Mutants of a minibinder against an HTH hxlR-type domain-containing protein

The binder covered a surface of the target, an HTH hxlR-type domain-containing protein, that ran from arginine-rich helices, across a patch of aromatic and aliphatic side chains, to strands joined by a proline-containing loop. All structures and outcomes described here were predicted by computation, and none was measured in an experiment.

Target sequence: MSRKNTCTAEEAAGREVCTVLDVLGRVSGKWSLGVLSETTRGPVRFAELERSLNGISRRILTLTLRQLEENGLLIRTVYPTVPPKVEYTATDEARELYAQLTGLTTWAARHATATTQTDPLSDSAHDRPDMTR

Starting binder sequence: GEEELEELKDVVDELQDWFFAGVVEKVSDEEEDLMNDYLEEVAEALDNGDIERALEVYLKYLPKIARAFFKRFPEMRRAMEVLREIFERWRRSQ

Structure prediction before any mutation:
């Protein structure tokens, strides 16, 4: 199996970019971030995720959960009840990743609606994006 | 009444949780489709508060679910038995 994580050309100059692209690939997909958002807040059940992620099919949710578990981002816990209770929680790695991603989503939300915001325009007067996260 | 409706919803949610979080990896696509069809119809009935319809759905799917799952998954048989007991209590109260 050769899934290519190829950051070819200029790899020495772009190694940090390749690492970021690899991480984003592990959470790629419309639903992956939504699942992480729900599971970082506490244990959740499949039925709860299905209701929270409006429009997801059970098959797509199953595949998404499997991918995240295989990538080390979710833990599935089974309790021996009737029927058995099953819960998903984010791993420590996923919690750390999601914390970084919330900064990006906050930035994106501000800039998606920038034309309607009352903003003192001084924030980007001498913007050197070197320190932007 | 209202107690039986909530009990049915709880058991159906738990059955869905168990099936899709653990069992679905061990079943065929056709078996997964069967379970999806059942859960969709019964959840719709229960969301509408329609226990009589939910019982009709239960009876419609029970033979197929038993044939597909009961030998391999005793937990499925027990869950369906719990549902039957709740439906029977509801019917006696009608």
């Amino acid at each position: 199996m050769s899934r290519k994580n190829t950051c070819t050309a200029e790899e020495a100059a772009g190694r940090e970019v390749c690492t970021v692209l690899d991480v984003l690939g592990r959470v790629s997909g419309k639903w992956s971030l939504g699942v992480l958002s729900e599971t970082t807040r506490g244990p959740v059940r499949f039925a709860e995720l299905e209701r929270s992620l409006n429009g997801i099919s059970r098959r797509i949710l199953t595949l998404t959960l499997r991918q995240l578990e295989e990538n080390g981002l979710l833990i599935r816990t089974v309790y021996p009840t009737v029927p058995p209770k099953v819960e998903y929680t984010a791993t420590d790695e996923a919690r750390e990743l999601y914390a970084q991603l919330t900064g990006l989503t906050t930035w994106a939300a501000r800039h998606a609606t920038a034309t309607t915001q009352t903003d003192p325009l001084s924030d980007s007067a001498h913007d050197r994006p070197d320190m932007t996260r | 009444g209202e107690e039986e409706l909530e009990e049915l919803k709880d058991v159906v949610d738990e059955l869905q949780d168990w099936f899709f979080a653990g069992v679905v990896e061990k079943v065929s696509d056709e078996e997964e489709d069967l379970m999806n069809d059942y859960l969709e119809e019964v959840a719709e009935a229960l969301d509408n508060g329609d226990i009589e319809r939910a019982l009709e759905v239960y009876l419609k799917y029970l033979p197929k679910i038993a044939r597909a799952f009961f030998k391999r998954f005793p937990e499925m048989r027990r869950a369906m038995e719990v549902l039957r007991e709740i439906f029977e209590r509801w019917r006696r109260s009608q």

The 94-residue minibinder laid helix 1 along this surface, with helix 2 facing target R58 and R59 and helix 4 beside the target loop at V82, P83 and P84. Each mutant was made from, and compared with, the best design up to that point, called the baseline. Mutations always refer to binder positions.

1. G22E was predicted to bind far more tightly than the starting design. The glycine in helix 1 had only grazed target R76, whereas glutamate formed a salt bridge with it and rested against target V78, although binder D13 lost its salt bridge to target R45. Pairing with the arginine probably helped, as may replacing a flexible glycine within a helix. This mutant became the baseline.

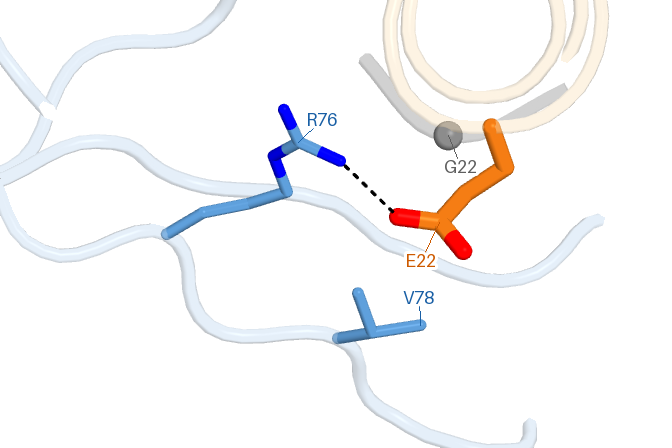
G22E beside target R76 and V78, with the old side chain in gray, the new one in orange and target residues in blue. Dashes in these pictures mark polar contacts in a single prediction; the text counts only contacts that most of the models share.

2. A21E was predicted to bind far worse and was not kept. The alanine, in helix 1, had sat against target V86 while its backbone hydrogen-bonded to target R76. The glutamate could not be placed reliably, so its contacts were uncertain. A larger, charged side chain may have been hard to accommodate so close to a nonpolar surface.

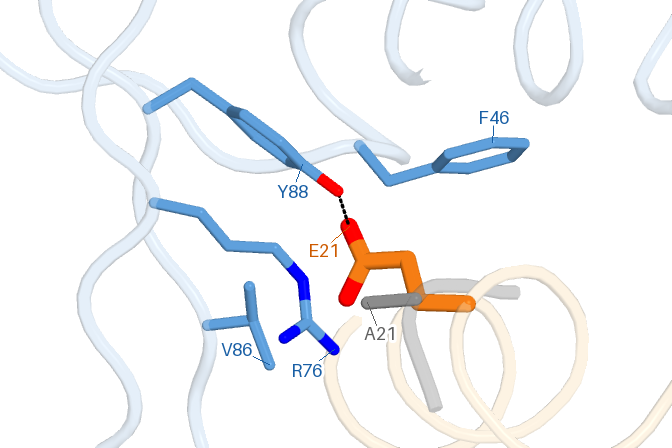
A21E with target F46, R76, V86 and Y88.

3. For E75F, predicted affinity was much lower, and the glutamate was retained. This helix 4 position exchanged contact with target P84 for contact with P83. Binder L39 gained contact with target R58, but binder V11 and D17 stopped packing against target P83 and F46, respectively, and binder E32 lost its salt bridge to target R59. Such scattered changes suggested that the bulky ring shifted how the binder sat.

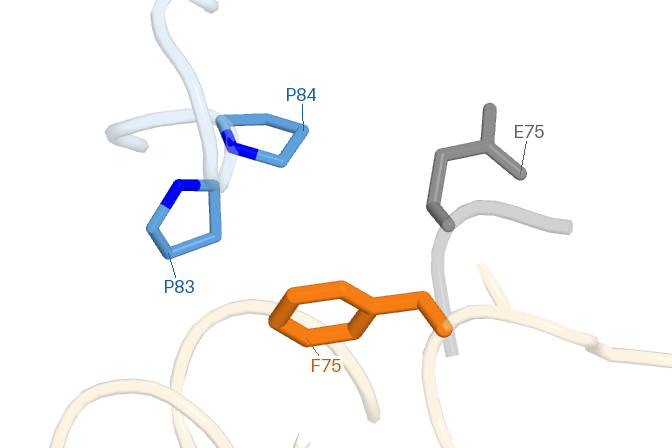
E75F next to target P83 and P84.

4. F20A was predicted to diminish binding greatly and was set aside. The helix 1 phenylalanine had lain against target F46 and R58, while alanine reached only F46. Target R58 also traded its hydrogen bond with binder N36 for one with binder Q16. An aromatic ring can cover both a neighbouring ring and an arginine side chain, which a methyl group was presumably too small to do.

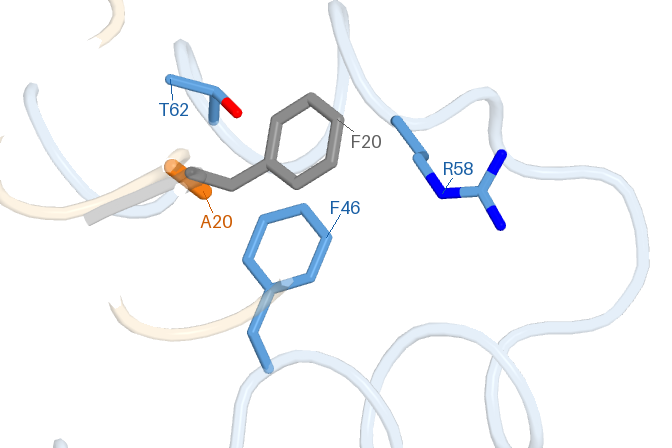
F20A with target F46, R58 and T62.

5. A21L was predicted to bind more weakly, so alanine stayed. Leucine touched target F46 and Y88 as well as V86, and its backbone hydrogen bond moved from target R76 to R66. Binder Q16 and F20 gained hydrogen bonds, but packing was lost between binder V11 and target P83, binder D17 and target R45, and binder E22 and target V78. The extra bulk appeared to buy local contact at the expense of fit along helix 1.

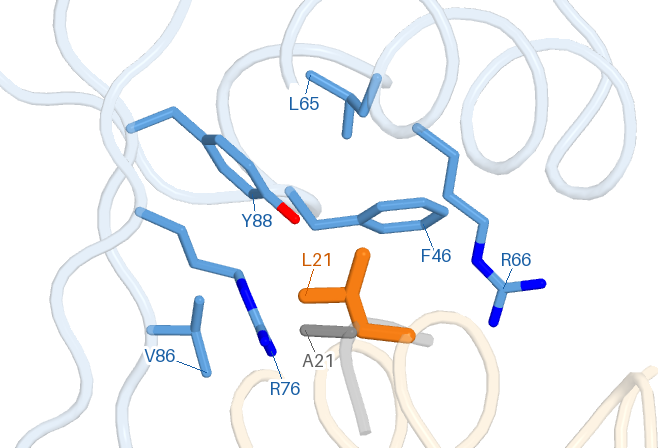
A21L among target F46, L65, R66, R76, V86 and Y88.

6. A43K was predicted to boost binding. The helix 2 alanine had made no consistent contact with the target, whereas lysine reached target E50 to form a salt bridge. Binder D10 also gained a salt bridge to target R45, and the binder A21 backbone a hydrogen bond to target R66. These gains apparently outweighed any repulsion from nearby target R51 and R58. The baseline became G22E+A43K.

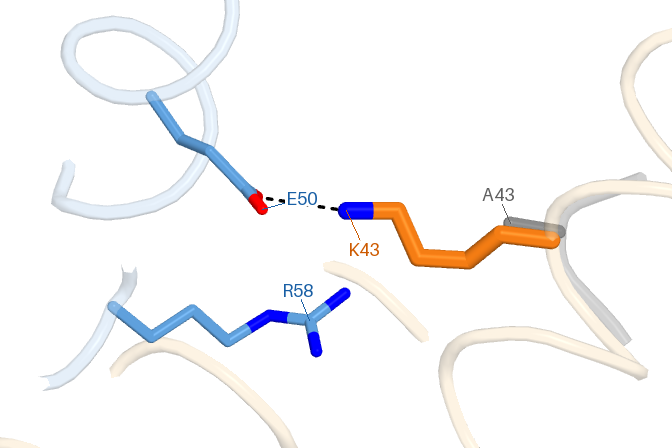
A43K with target E50 and R58.

7. F20Q was predicted to bind far more weakly and was discarded. Glutamine stayed against target F46 and hydrogen-bonded to target T62, but it gave up the packing with target R58, and binder D10 lost its salt bridge to target R45. As with alanine, loss of the R58 contact accompanied a large drop, suggesting that a new hydrogen bond could not replace the broad face of the ring.

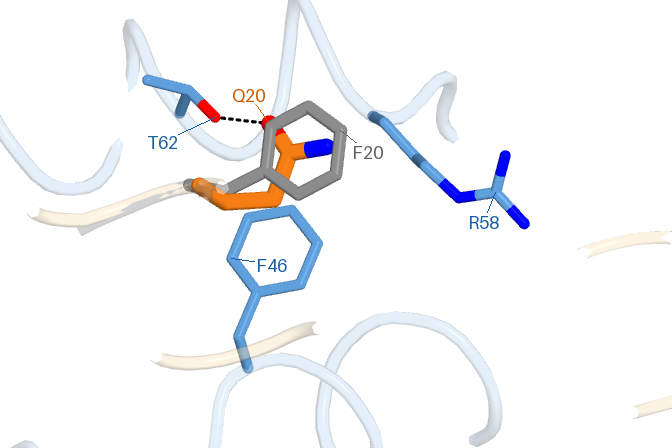
F20Q beside target F46, R58 and T62.

8. R78E left predicted affinity essentially unchanged, and the baseline stood. At this helix 4 position, arginine and glutamate alike only brushed target V82. Reversing the charge probably mattered little because neither side chain had a charged partner on the target.

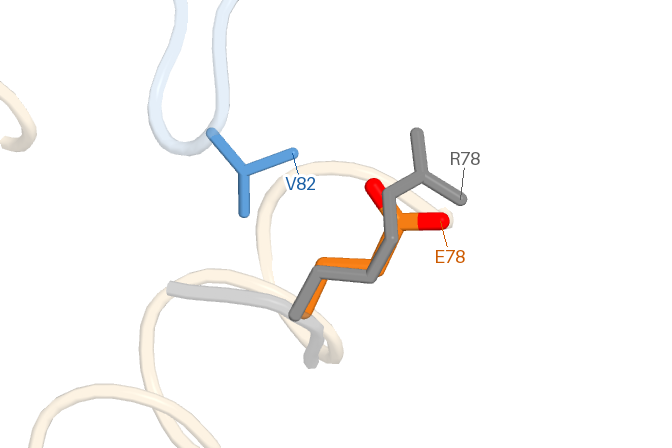
Binder mutation R78E near target V82.

9. E14D was predicted to bind about as well as the baseline and was not adopted. The helix 1 glutamate had rested on target P83. Aspartate kept that contact and formed salt bridges with target R45 and K85, and binder D10 also paired with K85, while binder E22 lost contact with target V78. The added charge pairs brought no net benefit, perhaps because exposed salt bridges compete with water.

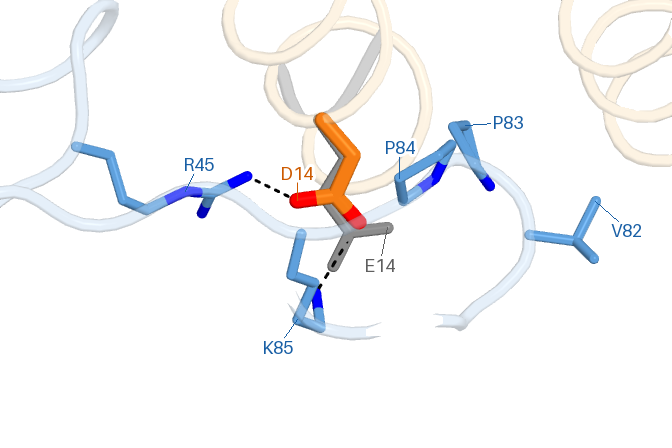
E14D with target R45, V82, P83, P84 and K85.

10. With A21N, predicted affinity was far lower, and the mutation was dropped. Asparagine packed against and hydrogen-bonded to target Y88 and kept the backbone bond to target R66, but lost alanine's contacts with target V86 and R76. Binder E22 also came away from target V78. New contacts elsewhere with target R58 and T62 did not compensate, consistent with a site suited to a small, nonpolar side chain.

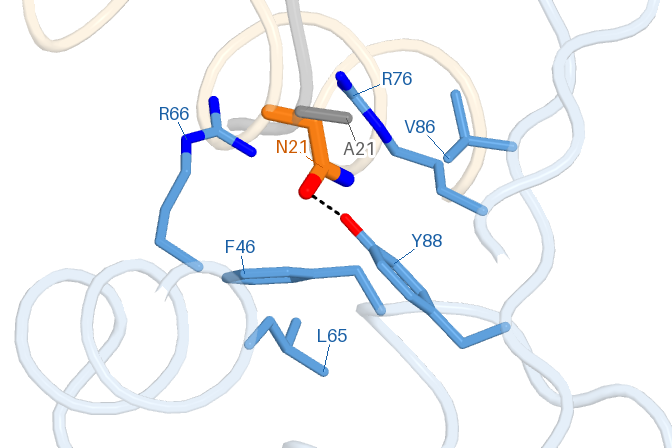
A21N among target F46, L65, R66, R76, V86 and Y88.

11. N36D made no appreciable difference to predicted binding and was not carried forward. The hydrogen bond from this helix 2 position to target R58 became a salt bridge, while the binder A21 backbone lost its bond to target R66. An amide and a carboxylate of similar size seemed to serve the arginine about equally well.

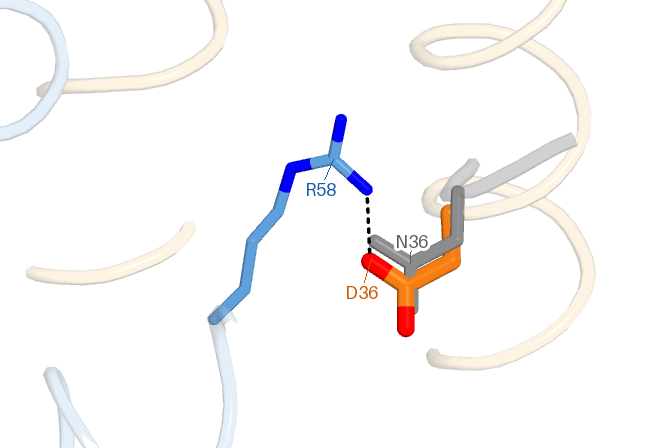
N36D facing target R58.

12. L15P was predicted to bind much worse, and leucine was kept. Neither residue made more than glancing contact with target P83. However, binder V11 and E14 both lost their packing against P83, and binder D10 its salt bridge to target R45, while helix 4 gained contacts with the target loop. Proline lacks the backbone hydrogen needed for helical hydrogen bonding, so it probably distorted helix 1 and displaced its neighbours.

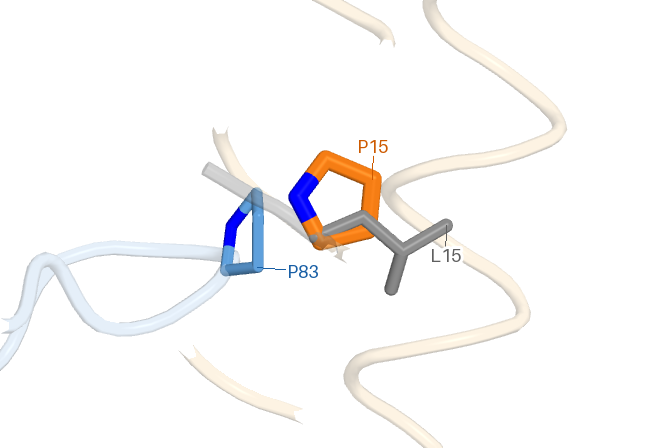
L15P near target P83.

13. For E14R, predicted affinity was about the same, leaving the baseline in place. Arginine preserved the packing against target P83 and added hydrogen bonds to target T81 and the backbone of target V82 and P83. Binder V82 met target V82, but binder E22 lost contact with target V78. Since acidic and basic residues fared alike, the sign of the charge did not seem decisive here.

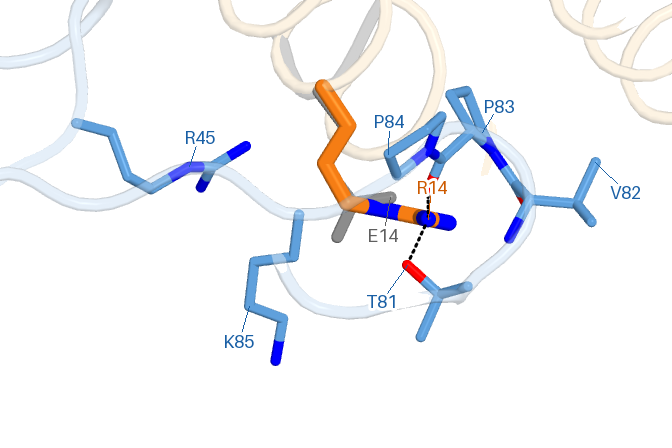
E14R with target R45 and the stretch from T81 to K85.

14. W18D was predicted to diminish binding sharply and was rejected. Both side chains touched target P84 from helix 1, but with aspartate, binder V11 lost contact with target P83 and the binder A21 backbone lost its bond to target R66. Tryptophan offers a wide, flat surface to a proline ring, and a small carboxylate probably covered much less of it while being costly to remove from water.

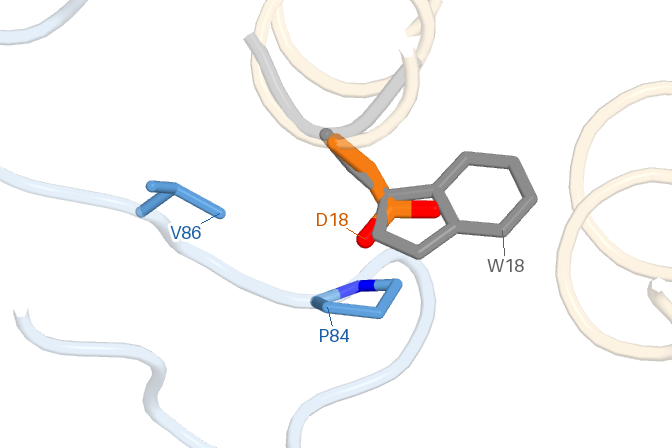
W18D beside target P84 and V86.

15. D29Y was predicted to bind comparably to the baseline and was not retained. This helix 2 aspartate had paired with target R59 in the starting design but had no persistent contact in the baseline. Tyrosine leaned on R59, while the binder A21 backbone lost its bond to target R66. Tolerance of so different a side chain suggested a peripheral position.

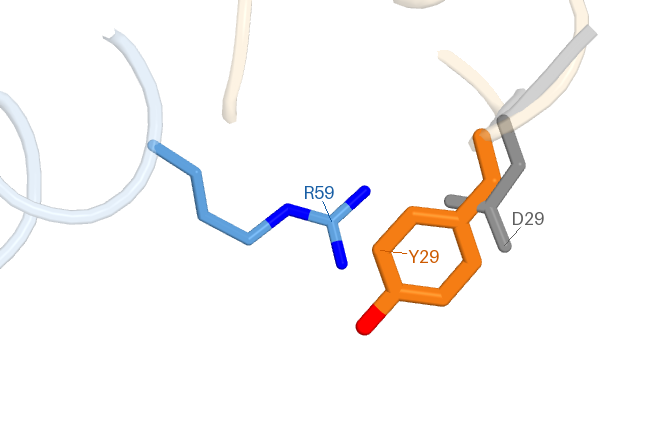
D29Y next to target R59.

16. E14Q was predicted to bind better. Glutamine kept the contact with target P83, added packing against target K85, and hydrogen-bonded to target T81 and the P83 backbone. Binder V82 also met target V82. Unlike glutamate or aspartate, an amide can donate hydrogen bonds to the loop. Arginine had made similar bonds, but glutamine did so without costing binder E22 its contact with target V78, which may explain the difference. The baseline became E14Q+G22E+A43K.

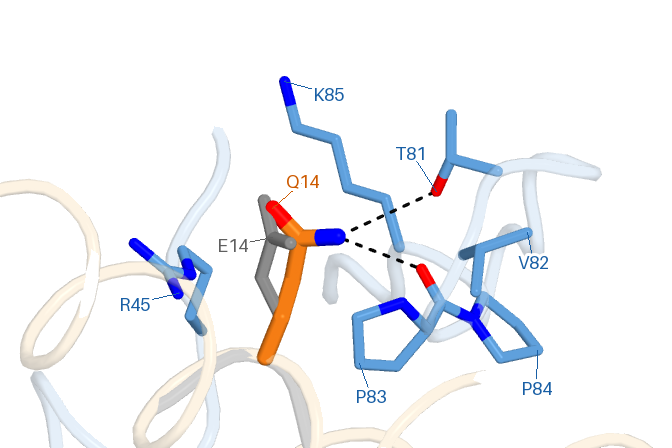
E14Q with target R45 and the stretch from T81 to K85.

17. A21R was predicted to bind much more weakly, and alanine again remained. Arginine lay against target R76, bringing like charges together, and lost alanine's contact with target V86 and its backbone bonds to target R66 and R76. Binder Q14 also lost packing with target K85, and binder D17 lost packing with target R45 and a hydrogen bond to the target F46 backbone. Bulk and repulsion probably both contributed.

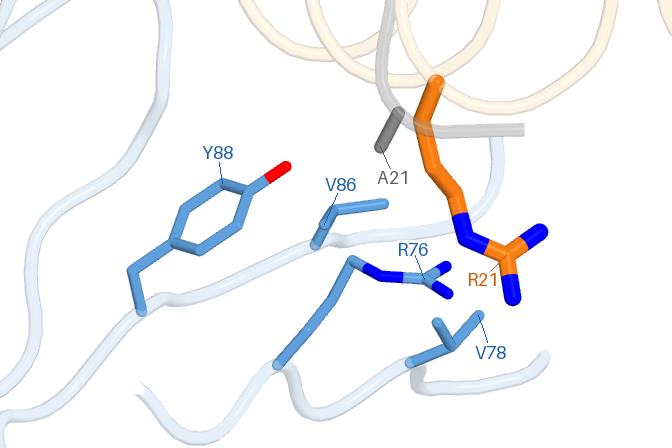
A21R with target R76, V78, V86 and Y88.

18. With A79M, predicted affinity was lower, so the baseline was unchanged. Methionine extended this helix 4 position's contact from target P83 to P84 as well, and binder L39 and R78 gained contacts with target R58 and V82, respectively. However, binder V11, Q14 and V82 lost their respective packing against target P83, K85 and V82. The longer side chain may have nudged the loop away from its other partners.

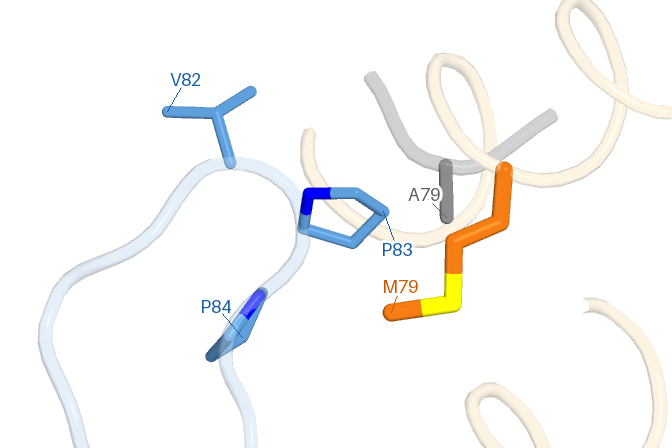
A79M beside target V82, P83 and P84.

The best design overall was E14Q+G22E+A43K. It was predicted to bind far more tightly than the starting design, and its interface was modelled with confidence.

Final binder sequence: GEEELEELKDVVDQLQDWFFAEVVEKVSDEEEDLMNDYLEEVKEALDNGDIERALEVYLKYLPKIARAFFKRFPEMRRAMEVLREIFERWRRSQ

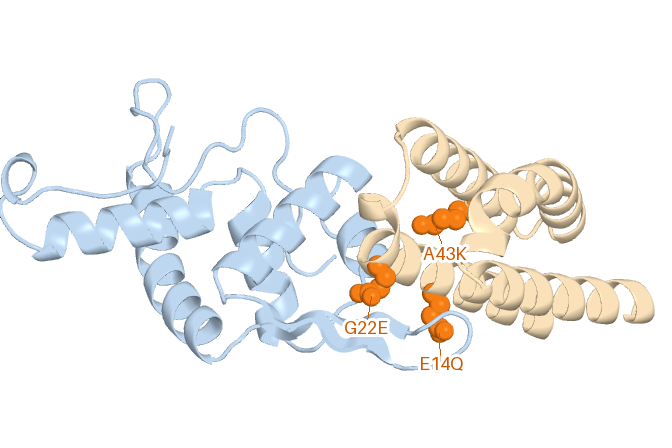
The whole final complex, with the target in pale blue, the binder in pale orange and the side chains that differ from the start as orange spheres.

The predictions favored an unbroken helix 1 carrying the centre of the interface, with aromatic side chains at binder position 20, against target F46 and R58, and position 18, against target P84. Beside them, position 21 was best left as alanine against target V86, since every larger residue tested lowered predicted affinity, the polar and charged ones most.

Around this centre, the predictions favored polar side chains matched to their partners: glutamate at binder position 22 for target R76, lysine at 43 for target E50, and glutamine at 14 for target T81 and the P83 backbone. Binder D13, D17, E25 and E32 paired with target R51, R45, R66 and R59, respectively, in the final model, though they were never varied. Binder positions 29, 36 and 78 tolerated the mutations tested. The predictions argued against proline within helix 1, removal of either central aromatic ring, and added bulk at position 21 or at positions 75 and 79 beside the target loop, even where the larger side chain made new contacts of its own.